The target is a ribosomal protein L7Ae/L30e/S12e/Gadd45 domain-containing protein from a Tissierellia bacterium, possibly a single domain of it.

Target sequence: MNSGEVWKTKVLSLLGFAAKSGNLVTGSFAVDRALKEGSIDLLLFSEETSKKTIASFLHQRDLPSAVLTDSATMSKLTGVSNRHVFAVKRGKLAEAMIKEISRR

Starting binder, a 114-residue nanobody: QVQLVESGGGLVQAGGSLRLSCAASGSDVSDGIYGWYRQAPGKQRELVAAIISEGSTFYADSVKGRFTLSRDNAKNTVYLQMNSLKPEDTAVYYCNVITDDEYWGQGTQVTVSS

In silico complex, binder last:
């Protein structure tokens, strides 16, 4: 992991915890549905996610967002494969991740 | 140089309790993200609980309501109180901290007998 990006290291650790604690929505279809329901505070993308895809999600809702790392690393942390779009549910975990992202 | 030393593991009967300690040196426990992870034989290491610098704590669903993570800034130590232990909690427990880099302890064995 790159030691020069402390905010990203912290966000990736919290991403793994979000997955394990039931606070993470994974995959474009599920995230699109969750945004409609209004309980999402943070959007996260893999490095492979196209700018067009990122823009389409942010156009739906103007939420904090970040591009984190490659899809393989994100799959290991979250326990789901072939996902590029993730959403963190409203709560203290999302707040902590947003705070770290603001230090980018 | 950050160093983490775990202690408090052991053998306990199901339904019992243990308190794990992670003593830190070279970093304040109020700095960074401290976590407990566990690895059972033949399984991948998994997140159990984390505490961030602000003091908020987060738990895996499998341990919510049974485990409590806390820190003592004066002793520079993070604790994992494990109650209502189950045989499924048997694992090596590792303390971890993320600051400007990632550091791990050596692990402490927890064995829960039925």

The site is mostly helical. Target residues V6, L14, F17, L93 and A96 offer nonpolar surface, alongside the basic K10, K20, K92, K99 and R103 and the small polar T9, S13 and S21. Numbering runs sequentially along each chain and follows no antibody scheme.

All structures and binding changes here are computed, and none is measured. The starting nanobody has no reliably predicted position on the target.

I33V, applied to CDR1 of this binder, yields a predicted looser binder of the target. Valine keeps the β-branch of isoleucine and is one carbon smaller. Neither design is placed with confidence, so no particular contact explains the decline.

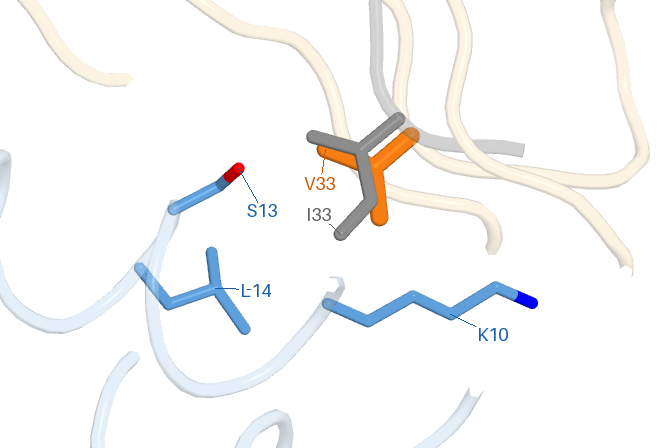
I33V is shown with target K10, S13 and L14, with the old side chain gray, the new one orange and the target's residues blue. These views use one predicted model apiece and draw its polar contacts as dashes; the text counts only contacts that most of the models share.

For I33S in CDR1 together with A50I in CDR2, predicted binding worsens. One position becomes small and polar while the other gains nonpolar bulk. The pose remains uncertain, and the two effects cannot be separated.

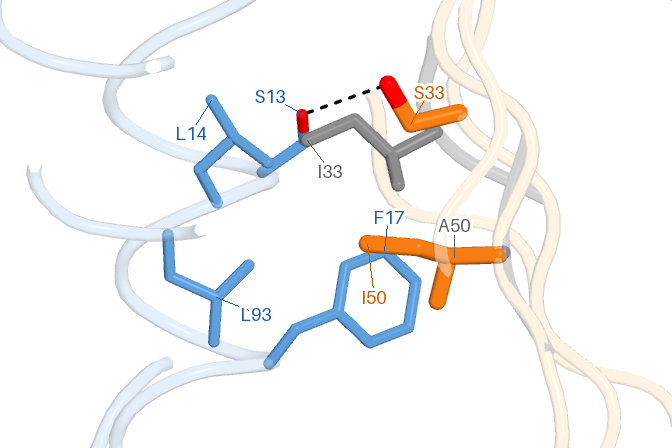
I33S and A50I appear with target S13, L14, F17 and L93, the old binder laid onto the new pose.

Variant I52S with I98L is modelled as affinity-lowering. It puts a small hydroxyl side chain in place of a hydrophobic one in CDR2 and shifts a side-chain branch in CDR3. There is no dependable interface from which to read a cause.

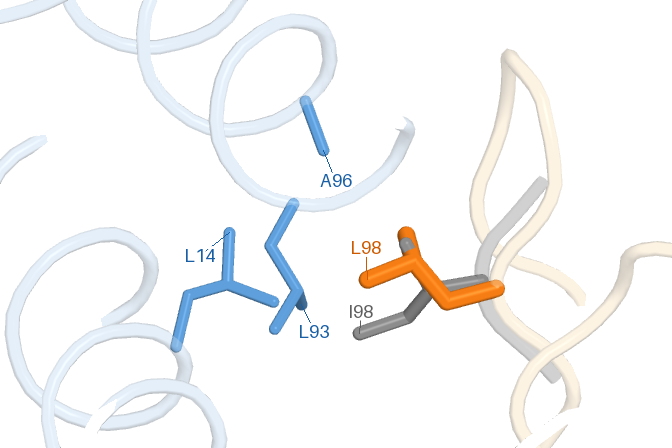
I98L appears with target L14, L93 and A96, the old binder laid onto the new pose.

G32W and F58W, applied to the starting design, yield a looser predicted complex. CDR1 trades a flexible glycine for the largest side chain, and an aromatic ring in CDR2 grows. The added surface does not settle the nanobody on the target.

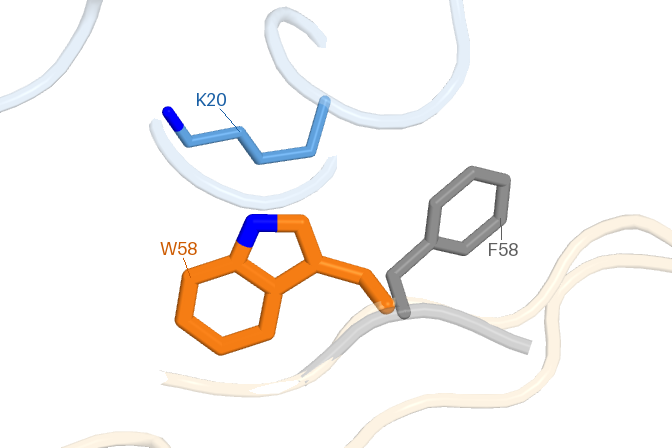
F58W appears with target K20, the old binder superposed on the new pose.

With F58M and I98D, computed binding worsens. The CDR2 ring becomes a flexible chain and CDR3 gains a negative charge. An acid might suit so basic a site, but no trustworthy pose shows it finding a partner.

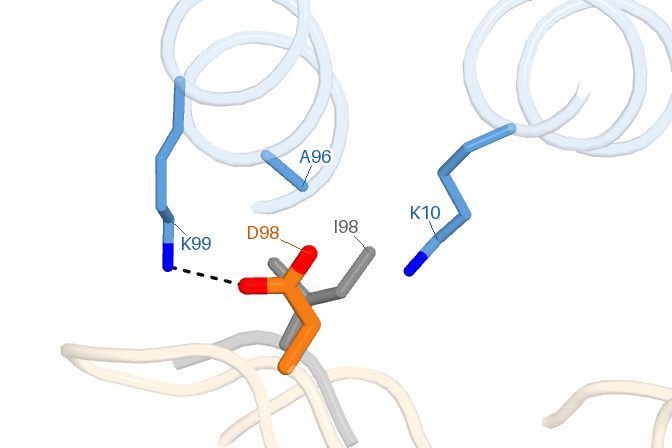
I98D appears with target K10, A96 and K99, the old binder superposed on the new pose.

Variant F58L with I98L is predicted to lower affinity. Both binder positions stay hydrophobic and change mainly in shape or size. The placement is again too doubtful to interpret.

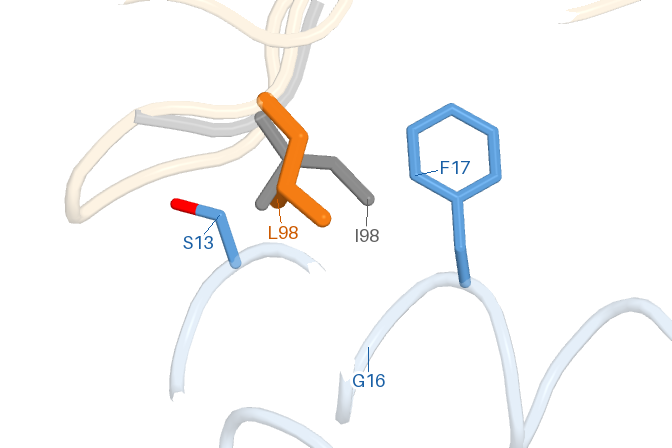
I98L appears with target S13, G16 and F17, the old binder laid onto the new pose.

I33P yields a binder expected to hold the target more loosely. Proline constrains the CDR1 backbone and removes its amide hydrogen, though no reliable contacts tie either change to the result. The starting sequence remains the best design so far.

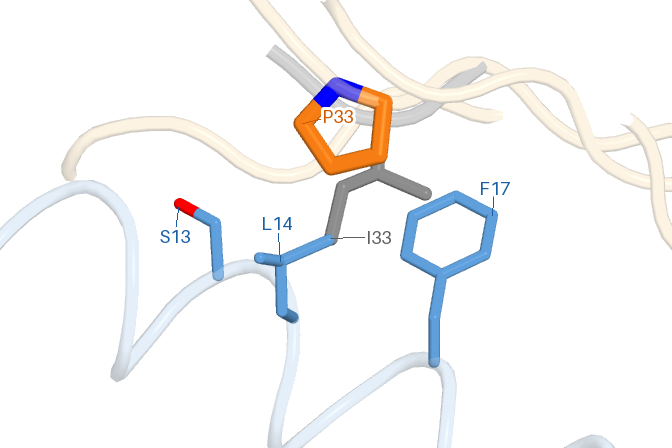
I33P appears with target S13, L14 and F17, the old binder laid onto the new pose.

For I33L together with S56T, predicted binding improves, and a well-defined pose emerges. Binder L33 lies against target K10 and L14, while T56 in CDR2 rests on target K92. Leucine branches farther from the backbone than isoleucine, which may help it fit between L14 and the hydrocarbon stem of K10. The extra methyl of threonine may likewise suit the stem of K92. Neither substitution can take the credit alone, and both carry forward in the best design so far.

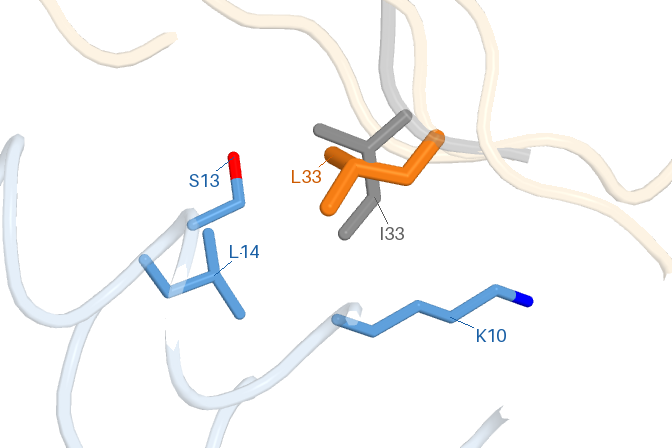
I33L is shown with target K10, S13 and L14.

Variant E54Y is modelled as strongly affinity-lowering. Binder E54, in CDR2, forms a salt bridge with target K99. Neutral tyrosine cannot replace that charge pair, and the pose becomes uncertain, which suggests that the bridge helps to anchor the loop. E54 stays.

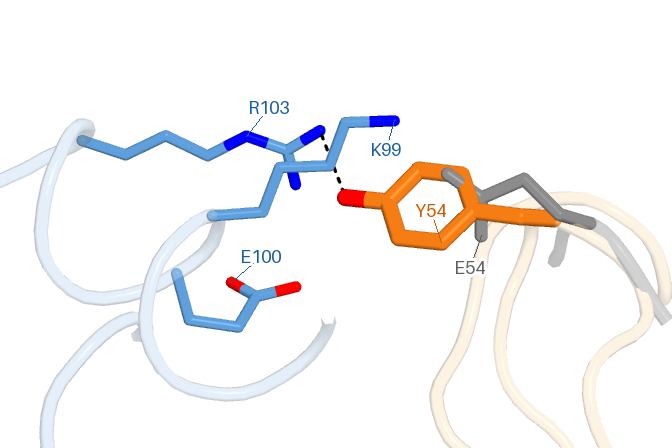
E54Y is shown with target K99, E100 and R103.

E54W and F58W, applied to the best design so far, yield a far looser predicted binder. The acid facing target K99 is again removed. Binder F58, which sits among target L14, F17, K92, L93 and A96, also becomes bulkier, and the model no longer places the nanobody reliably. Losing the charge could be enough to explain this, so the variant says little about W58 itself.

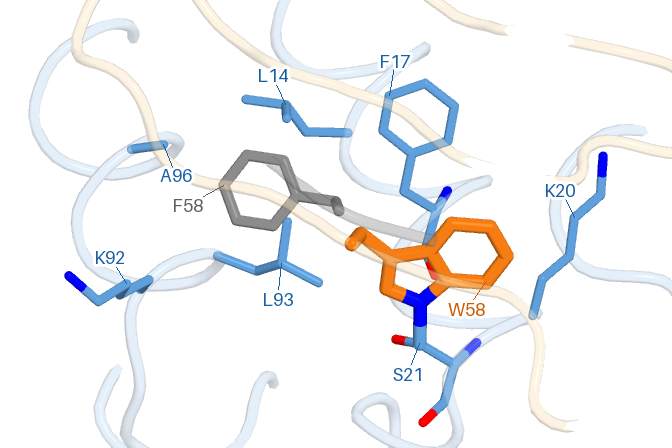
F58W is shown with target L14, F17, K20, S21, K92, L93 and A96.

With F58V, computed binding holds. Valine keeps contact with target F17 and L93 but no longer reaches L14, K92 or A96. Elsewhere, binder L47 comes against target K20 and binder D101 against target M1, which may offset the loss. With no clear gain, the best design so far retains F58.

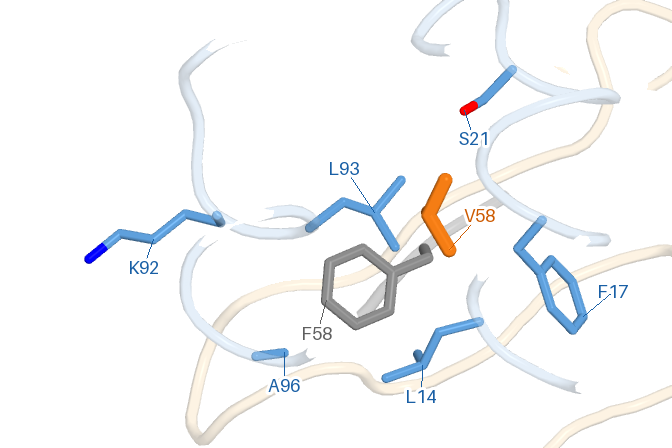
F58V is shown with target L14, F17, S21, K92, L93 and A96.

Variant T99I with D100R is predicted to be affinity-lowering. Both original CDR3 residues only graze target V6, and after substitution the pose is unreliable. Turning an acid into a base may be unfavorable near a lysine-rich site, but the larger side chain at 99 could also contribute. Neither substitution is kept.

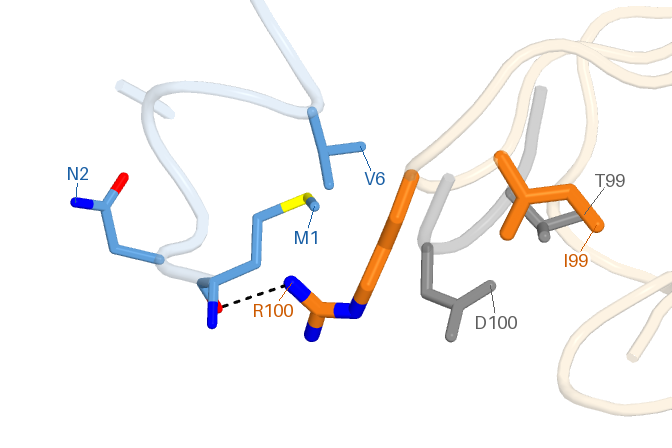
T99I and D100R are shown with target M1, N2 and V6.

T99V, applied alone, yields a much tighter predicted binder. A methyl replaces the threonine hydroxyl with little change in shape, and the residue still only brushes target V6. The new contacts arise nearby, where binder D101 lies against target M1 and hydrogen-bonds to its backbone. Valine may therefore act through the conformation of CDR3, since its own contact does not explain so large a gain. V99 joins L33 and T56 in the best design so far.

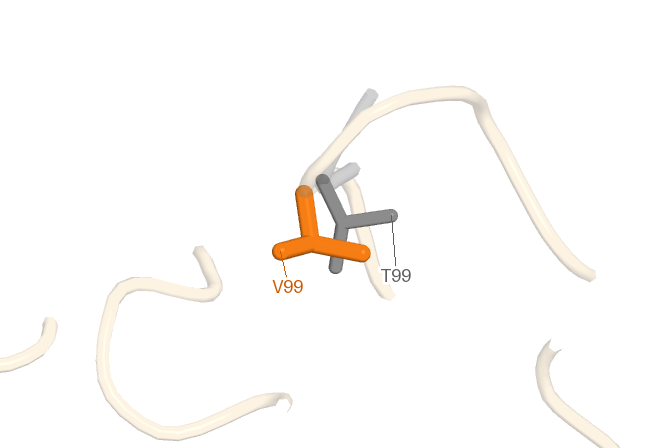
T99V is shown, with no target residue close enough to be drawn.

When F58V is made in this new background, modelled binding worsens. As before, valine touches only target F17 and L93. Binder Y37 gains contact with target F17, and binder I52 with target L14 and K92. However, the salt bridge from binder E54 to target K99 is lost, as is the hydrogen bond from D101 to the target M1 backbone. The new packing apparently fails to repay these losses, and the variant is set aside.

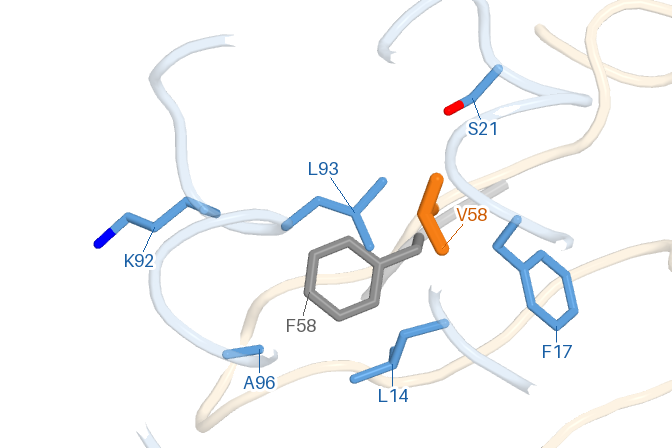
F58V is shown with target L14, F17, S21, K92, L93 and A96.

Variant I52T with F58V is computed to be affinity-enhancing. Binder residue 52 only skims target A96, whether isoleucine or threonine, and V58 again meets target F17 and L93. Binder Y37 trades a hydrogen bond to target S13 for packing against F17, and D101 lets go of target M1.

This variant differs from the preceding one only by I52T, so threonine is what helps when V58 is present. The E54 salt bridge to target K99 survives this time. One reading is that the smaller residue at 52 lets CDR2 settle around V58 without displacing E54. Both substitutions carry forward.

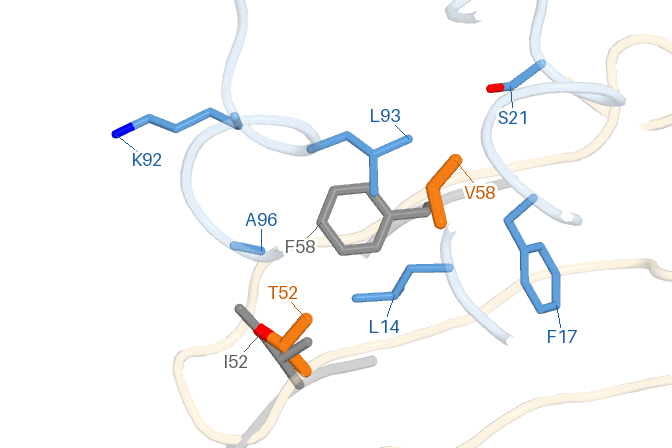
I52T and F58V are shown with target L14, F17, S21, K92, L93 and A96.

I98Y and D100L, applied to this binder, yield a far looser predicted complex with no dependable pose. Binder I98 normally fits against target T9 and K10, while D100 makes only glancing contact with target M1 and V6. Tyrosine may be too bulky for that fit, and leucine removes a negative charge at the rim of a basic site. Either could be responsible, and both are dropped.

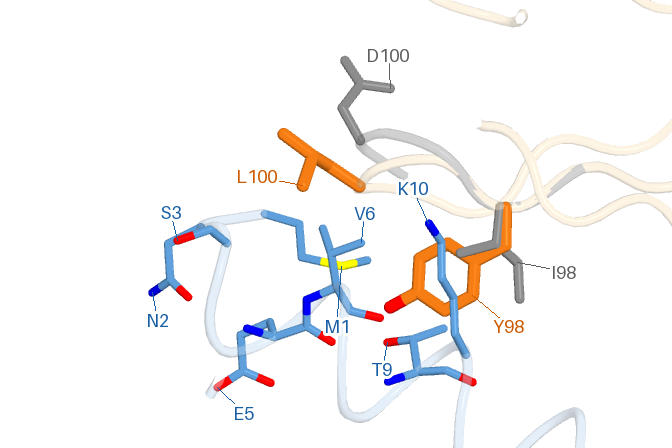
I98Y and D100L appear with target M1, N2, S3, E5, V6, T9 and K10, the variant laid onto the earlier design's pose.

For L33Q together with V58W, predicted binding worsens sharply. Binder Q33 still lies against target K10 and L14 and adds a hydrogen bond to the K10 backbone. W58, despite its size, contacts only the same target F17 and L93, while binder Y37 loses its contact with F17. These modest changes do not fully explain the drop. Burying a polar amide beside L14 may be costly, or tryptophan may crowd Y37 away. Neither substitution is kept.

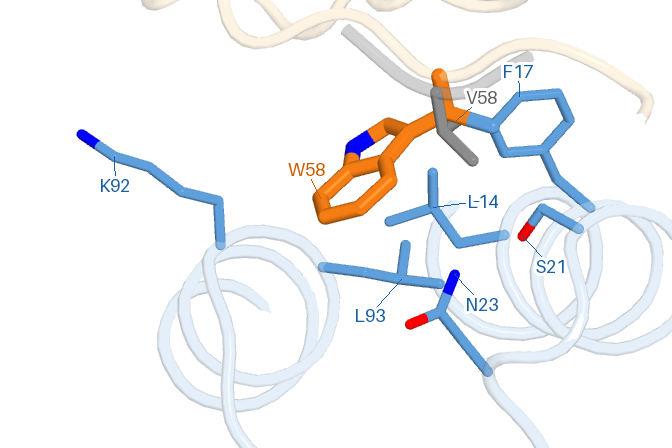
V58W is shown with target L14, F17, S21, N23, K92 and L93.

The best design overall carries I33L, I52T, S56T, F58V and T99V. It is predicted to bind far better than the start, through a confidently modelled interface.

Final sequence: QVQLVESGGGLVQAGGSLRLSCAASGSDVSDGLYGWYRQAPGKQRELVAAITSEGTTVYADSVKGRFTLSRDNAKNTVYLQMNSLKPEDTAVYYCNVIVDDEYWGQGTQVTVSS

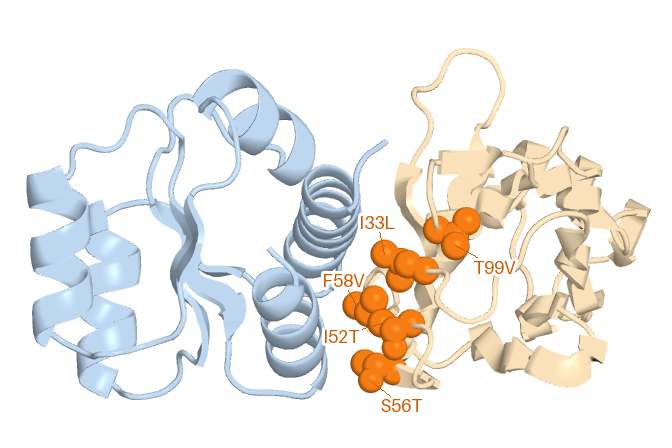
The whole final complex is shown with the target pale blue, the binder pale orange and the side chains that differ from the start as orange spheres.

The predictions favor a binder that covers the target's nonpolar patch with closely fitting side chains. Target F17 is central, surrounded by binder Y37, L47, A50 and V58, with V58 also reaching target L93. Leucine at binder position 33 covers target K10 and L14, threonine at 56 meets K92, and isoleucine at 98 meets T9 and K10. Valine at 58 is favored in combination with threonine at 52, and brings no gain without it. Valine is strongly preferred to threonine at 99, probably for an indirect reason.

Around that patch, the predictions favor acids facing the target's bases. Binder E54 pairs with target K99, and binder D31 with target K10 and R103. Framework D61 and K64 add hydrogen bonds to the target backbone at K20 and S21 respectively, although no variant probes D31, D61 or K64.

The predictions argue against replacing the acid at 54 with an aromatic, and against valine or proline at 33. Polar residues at 33, tryptophan at 58, and replacements of I98 or D100 also accompany weaker predicted binding, but each occurs only alongside another substitution, so those warnings are less certain.